# Side-chain replacements in a nanobody against a DUF5666 protein

The target is a DUF5666 domain-containing protein from Hyphomicrobiales.

Target sequence: MTRHVLAALAALTAVAAATPSQAADRVRRECDASGVADISMSARWEKRGDRRKFSTEFEAAPGGAFSEGDRIVIRVEGVNVGGVRLETVLGGDLVGDLNLDTRPQEDAKPFPSDFPAVGRGARVEVLRRGEAVLSCKLR

Starting nanobody, numbered sequentially: QVQLVESGGALVQPGGSLRLSCAASGFLSKALSSRWYRQAPGKEREWVAGMRKASGRTSYEDSVKGRFTISRDDARNTVYLQMNSLKPEDTAVYYCNVYYFGNYWGQGTQVTVSS

All structures and binding outcomes here come from computation rather than measurement.

## p.Tyr100Arg/p.Asn103Tyr

In the binder's CDR3, Tyr100 hydrogen-bonds to target Glu30, while Asn103 has no lasting contact. These replacements render the binder more potent in the prediction, and the variant becomes the running best.

Arg100 forms salt bridges with target Glu30 and Asp32 and a hydrogen bond to Ser42, whereas Tyr103 only grazes Val89. Charge pairing is the likelier explanation, although neither replacement is tested alone.

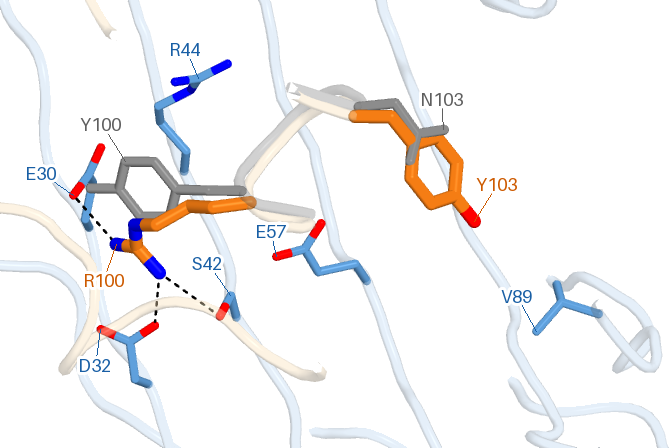
p.Tyr100Arg/p.Asn103Tyr near target Glu30, Asp32, Ser42 and Val89, with old side chains gray, new ones orange and target residues blue. These views use one predicted model apiece and draw its polar contacts as dashes; the text follows the consensus of the predictions, so the two can differ.

## p.Leu32Lys/p.Lys53Arg/p.Ala54Ile

Binder Leu32, in CDR1, rests against target Ser40, Met41, Glu57 and Glu59. In CDR2, Lys53 has no stable partner and Ala54 touches target Asp38. The combined substitution reduces predicted affinity and is dropped.

Lys32 reaches target Glu57 and Ser42, while Arg53 and Ile54 meet Ser34. Binder Arg100 loses its bond to Ser42, so the new contacts may come at the expense of existing ones.

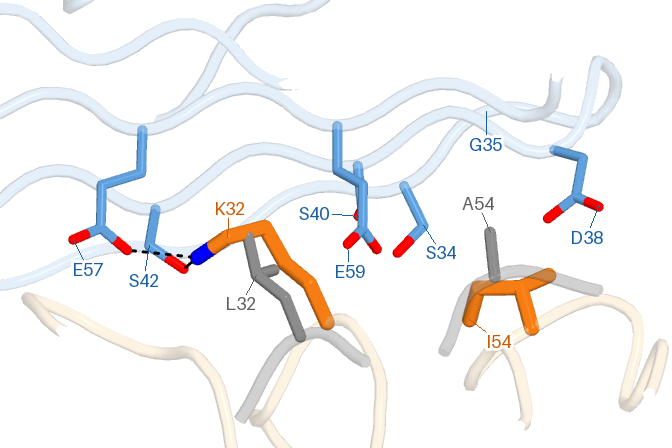
p.Leu32Lys and p.Ala54Ile with target Ser34, Asp38, Ser42 and Glu57.

## p.Ser55Asp

Binder Ser55, in CDR2, sits against target Asp38 and hydrogen-bonds to it through both backbone and side chain. The variant's predicted affinity comes out far behind the running best, which stays.

Asp55 loses those bonds and puts a negative charge beside Asp38. Trading a hydrogen-bond donor for a repelling carboxylate probably explains the loss.

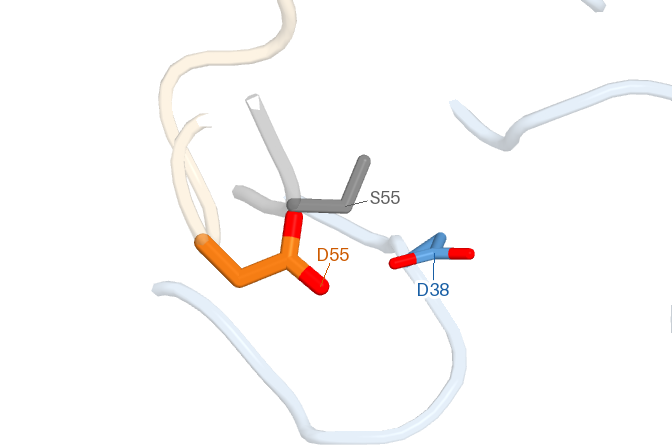
p.Ser55Asp beside target Asp38.

## p.Leu32Gly/p.Ala54Gly/p.Phe101Leu

Binder Leu32 and Ala54 make the contacts described above. Phe101, in CDR3, lies across target Ser42, Ala43, Arg44, Ser55 and Glu57, with a backbone hydrogen bond to Glu57. Were the binder to take on these replacements, the expected result would be essentially no change in binding, so they are not kept.

Leu101 preserves these contacts, suggesting that another hydrophobic side chain can serve. The glycines give up packing, perhaps offset by binder Lys53 newly engaging target Asp32, Met41 and Ser42.

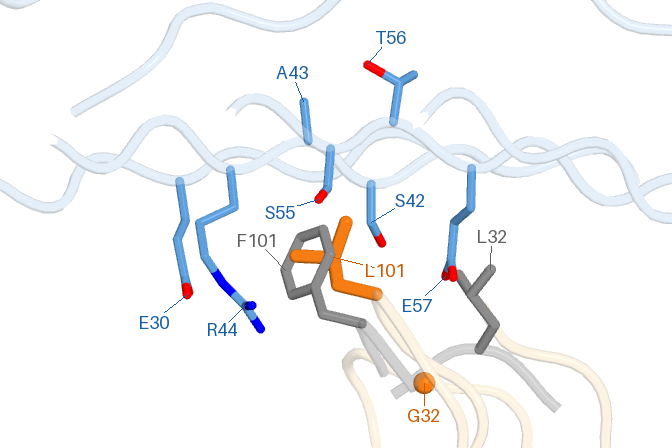
p.Phe101Leu and p.Leu32Gly with target Ser42, Arg44, Ser55 and Glu57.

## p.Tyr99Lys

Binder Tyr99, in CDR3, leans on target Glu57 and hydrogen-bonds to Asp97. When p.Tyr99Lys is introduced, the modelled complex is tighter, making this the running best.

Lys99 forms salt bridges with both acids. A flexible, positive side chain apparently suits the space between these carboxylates better than a neutral ring.

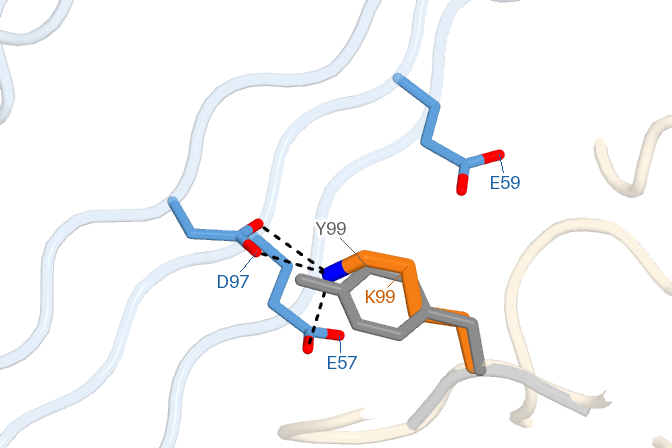
p.Tyr99Lys with target Glu57, Glu59 and Asp97.

## p.Arg100Pro/p.Tyr103Phe

Binder Arg100 holds target Glu30, Asp32 and Ser42, while Tyr103 brushes Val89 and Val95. The pair renders the binder far less potent in the model and is discarded.

The binder shifts, with Pro100 only skimming target Glu57 and Asp97 and Phe103 finding no partner. Proline removes the charge and restricts the backbone, making it the likelier cause.

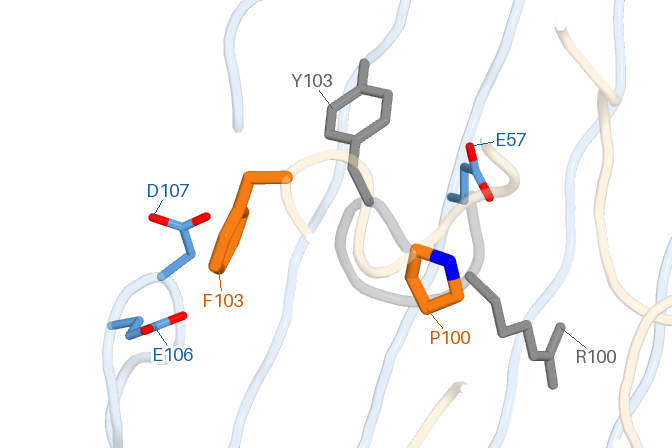
p.Arg100Pro/p.Tyr103Phe near target Glu57, Glu106 and Asp107, with the old binder laid onto the new pose.

## p.Lys53Arg

Binder Lys53 now just grazes target Ser34. The substitution is roughly neutral for predicted affinity, and the running best stands.

Arg53 pairs with target Asp32 and hydrogen-bonds to Ser42 and the backbone of Ala33 and Met41. Meanwhile, binder Arg52 loses its bond to the target Asp38 backbone and Leu32 leaves Ser40, so gains and losses may cancel.

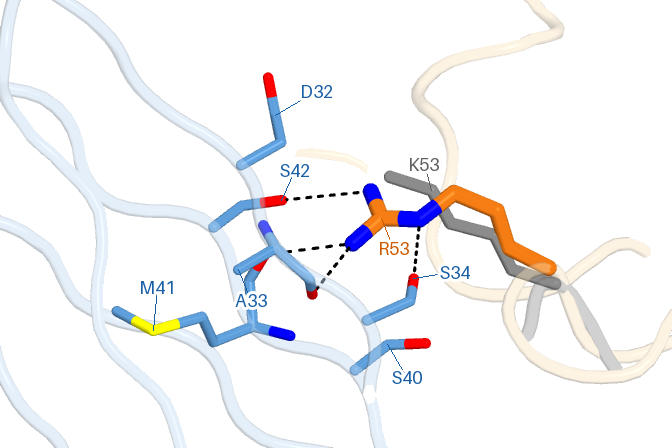
p.Lys53Arg with target Asp32, Ala33, Met41 and Ser42.

## p.Thr58Lys

Binder Thr58, in CDR2, makes no lasting contact with the target. The variant's computed affinity comes out about even with the running best, and it is not adopted.

Lys58 finds no partner either, suggesting that added charge alone does little here.

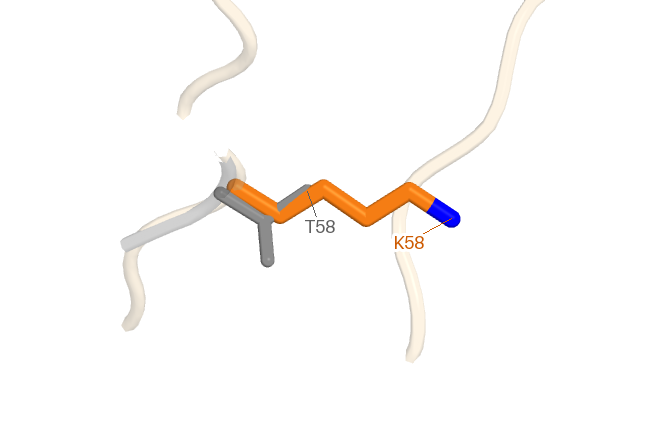
p.Thr58Lys, with no target residue close enough to draw.

## p.Lys30Leu/p.Arg35Ile/p.Tyr103Lys

In CDR1, binder Lys30 brushes target Asp32 and Ser42, while Arg35 forms salt bridges with Glu59 and Asp93. Binder Tyr103 remains peripheral. Were the binder to take on these replacements, the predicted result would be a loss of binding, so the running best stays.

None of the new residues holds a contact, the binder shifts, and its Lys99 loses target Asp97. Removing Arg35's salt bridges is a plausible cause, though not an isolated one.

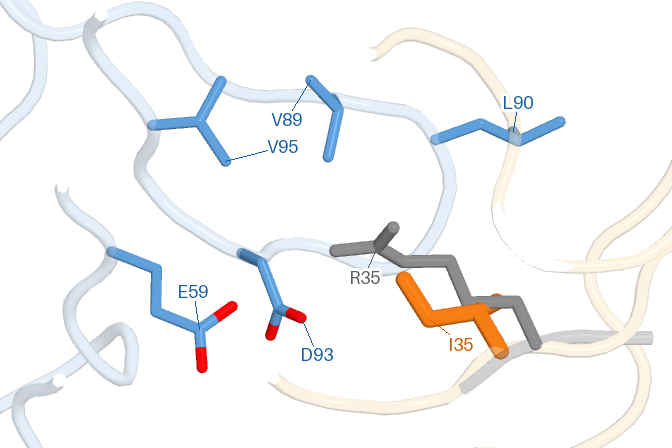
p.Arg35Ile with target Glu59, Leu90 and Asp93.

## p.Ser55Asn/p.Phe101Asp

Binder Ser55 bonds to target Asp38, and Phe101 covers the patch from Glu30 and Arg44 to Glu57. When both replacements are introduced, the modelled complex is much weaker, and neither is kept.

The binder moves: Asn55 bonds to target Ser34 instead, and Asp101 ends up skimming Asp107. A short carboxylate probably cannot replace a ring packed between acids, though leaving Asp38 may also contribute.

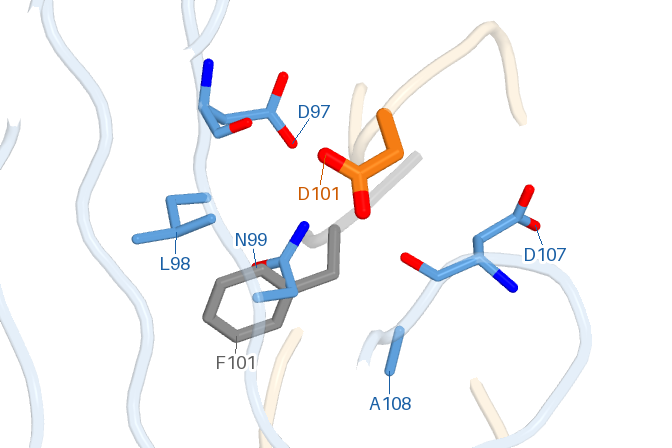
p.Phe101Asp near target Asp97 and Asp107, with the old binder laid onto the new pose.

## p.Phe101Trp

Binder Phe101 lies on the target strands carrying Glu30, Ser42 and Glu57. p.Phe101Trp renders the binder less potent in the prediction and is set aside.

Trp101 keeps most contacts but loses target Glu30, and binder Arg57 loses its salt bridge to Asp38. The larger ring may disturb how the binder sits, though the contacts do not settle this.

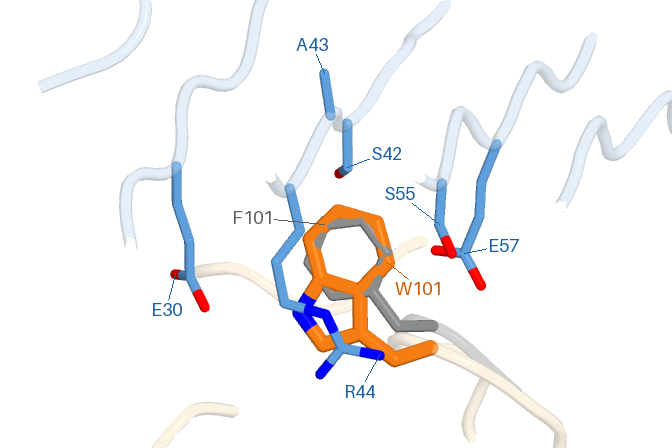
p.Phe101Trp with target Glu30, Ser42, Arg44 and Glu57.

## p.Ala54Tyr/p.Phe101Asp

Binder Ala54 touches target Asp38, and Phe101 occupies its usual patch. The double substitution sharply reduces predicted affinity and is dropped.

The model cannot place the binder reliably, so no new contacts can be described. Asp101 again accompanies a large loss, but the bulk of Tyr54 may share the blame.

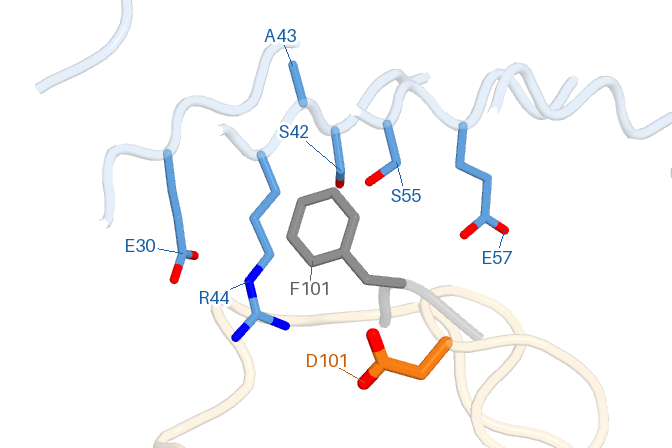
p.Phe101Asp with target Glu30, Ser42, Arg44 and Glu57.

## p.Lys99Phe/p.Arg100Tyr/p.Tyr103Asn

Binder Lys99 pairs with target Glu57 and Asp97, Arg100 pairs with Glu30 and Asp32, and Tyr103 grazes Val89 and Val95. The variant's predicted affinity comes out far behind the running best, which is retained.

Phe99 rests on target Glu59 and Val95, Tyr100 only hydrogen-bonds to Glu30, and Asn103 has no partner. Neutral rings seem poor substitutes for the CDR3 salt bridges.

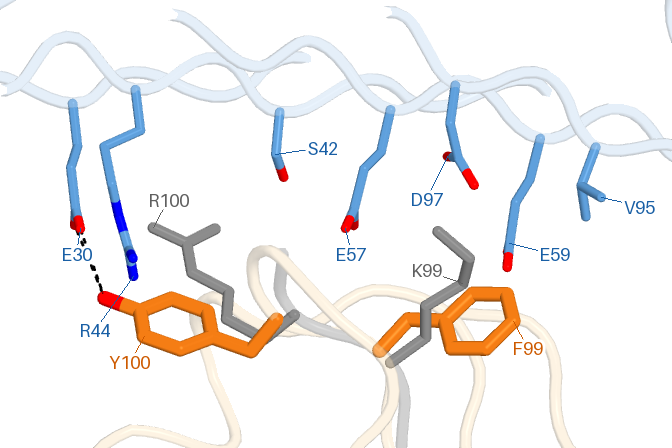
p.Lys99Phe and p.Arg100Tyr with target Glu30, Glu57, Glu59, Val95 and Asp97.

## p.Leu32Ile/p.Lys99Leu/p.Gly102Lys

Binder Leu32 touches target Ser40, Glu57 and Glu59, Lys99 bridges Glu57 and Asp97, and CDR3's Gly102 bonds to Glu57 through its backbone. Were the binder to take on all three replacements, binding would be expected to weaken, so none is kept.

Ile32 loses contact, Leu99 offers only packing, and Lys102 loses the backbone bond. Binder Lys53 picks up target Glu57, apparently without making up for these losses.

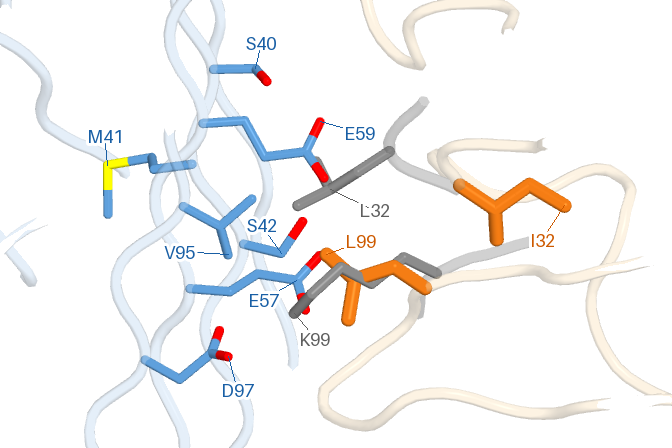
p.Lys99Leu and p.Leu32Ile with target Ser40, Glu57, Glu59, Val95 and Asp97.

## p.Ser33Lys

Binder Ser33, in CDR1, hydrogen-bonds to target Glu59 through its backbone and side chain. When p.Ser33Lys is introduced, the predicted complex is weaker, and the running best is unchanged.

Lys33 gains a salt bridge to target Asp93 but abandons Glu59, and binder Leu32 loses its packing on Glu57 and Glu59. Serine's short-range fit appears to be worth more than another charge pair.

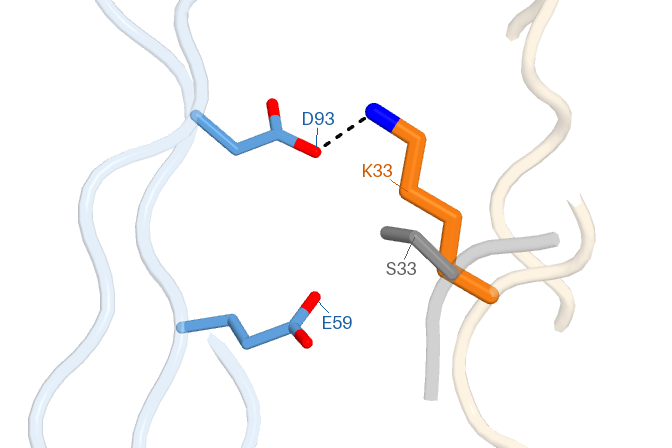
p.Ser33Lys with target Glu59 and Asp93.

## p.Lys53Arg/p.Gly56Arg/p.Thr58Lys

In CDR2, binder Lys53 grazes target Ser34, while Gly56 and Thr58 have no stable contacts. Together, the replacements render the binder more potent in the model, and the variant becomes the running best.

Arg53 engages target Asp32, Ala33, Ser34, Met41 and Ser42, and binder Ala54 gains Ile39 packing and a backbone bond to Ser40. Arg56 and Lys58 hold no contacts. Arg53 and Lys58 are each neutral alone and Arg56 is never isolated, so no single replacement earns the credit. A resettled loop or broader attraction to this acidic face could be responsible.

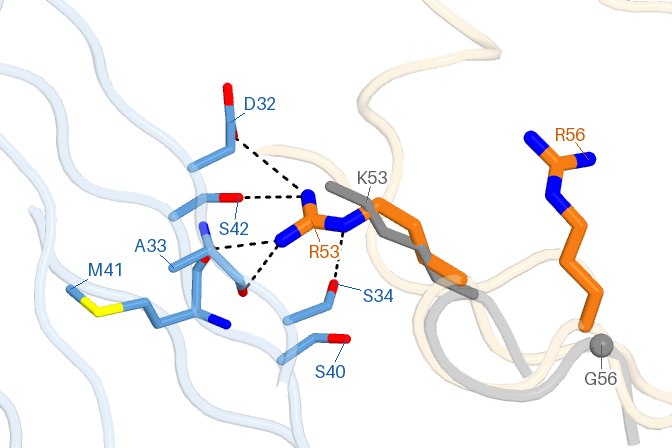
p.Lys53Arg and p.Gly56Arg with target Asp32, Ala33, Ser34, Met41 and Ser42.

## p.Leu32Lys

Binder Leu32 now rests on target Glu57 and Glu59. The p.Leu32Lys substitution reduces predicted affinity and is not kept.

Lys32 adds contacts with target Ser40, Met41 and Ser42, but binder Arg53 loses its bonds to the Ala33 and Met41 backbone. As in the earlier Lys32 variant, the lysine may compete with an arginine working near target Ser42.

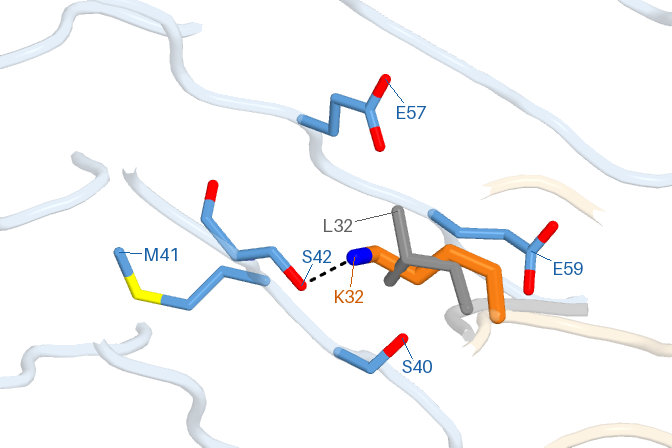
p.Leu32Lys with target Ser40, Met41, Ser42, Glu57 and Glu59.

## The final design and what the target wants

The best design overall carries p.Lys53Arg/p.Gly56Arg/p.Thr58Lys/p.Tyr99Lys/p.Tyr100Arg/p.Asn103Tyr. It is predicted to bind far better than the starting nanobody, with a confidently modelled interface.

Final sequence: QVQLVESGGALVQPGGSLRLSCAASGFLSKALSSRWYRQAPGKEREWVAGMRRASRRKSYEDSVKGRFTISRDDARNTVYLQMNSLKPEDTAVYYCNVKRFGYYWGQGTQVTVSS

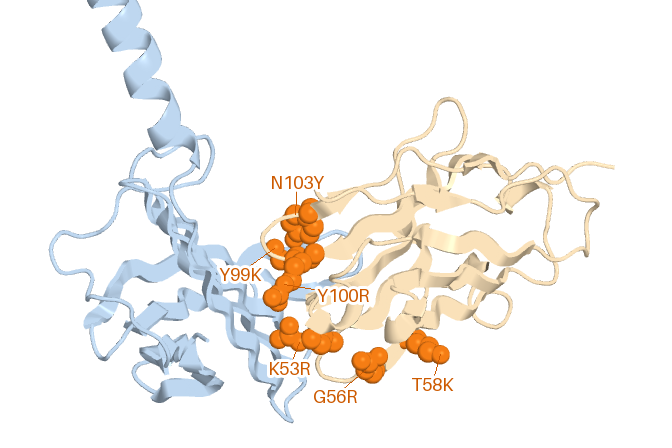
The final complex, with the target pale blue, the binder pale orange and side chains that differ from the start as orange spheres.

The predictions favor positive side chains placed to meet the acids on the target's strands. Binder Lys99, the best-isolated gain, pairs with target Glu57 and Asp97, and Arg100 with Glu30 and Asp32. Binder Arg35 meets Glu59 and Asp93, Arg52 meets Asp38 and Asp93, and Arg53, kept together with Arg56 and Lys58, meets Asp32.

They also favor small hydrogen-bonding residues at close quarters: binder Ser33 against target Glu59, and binder Ser55 against Asp38. Binder position 101 suits a medium-sized hydrophobic side chain, phenylalanine or possibly leucine, over target Ser42 to Arg44. Framework Tyr37 and Trp47 cover target Leu90, though neither is varied here.

The predictions disfavor aspartate at binder position 55, tryptophan at 101 and lysine at 32 or 33. On evidence from combined replacements, they also disfavor aspartate at 101 and removing the charge at 35, 99 or 100. Positive charge appears most useful where it reaches an acid without displacing a neighbor's contacts.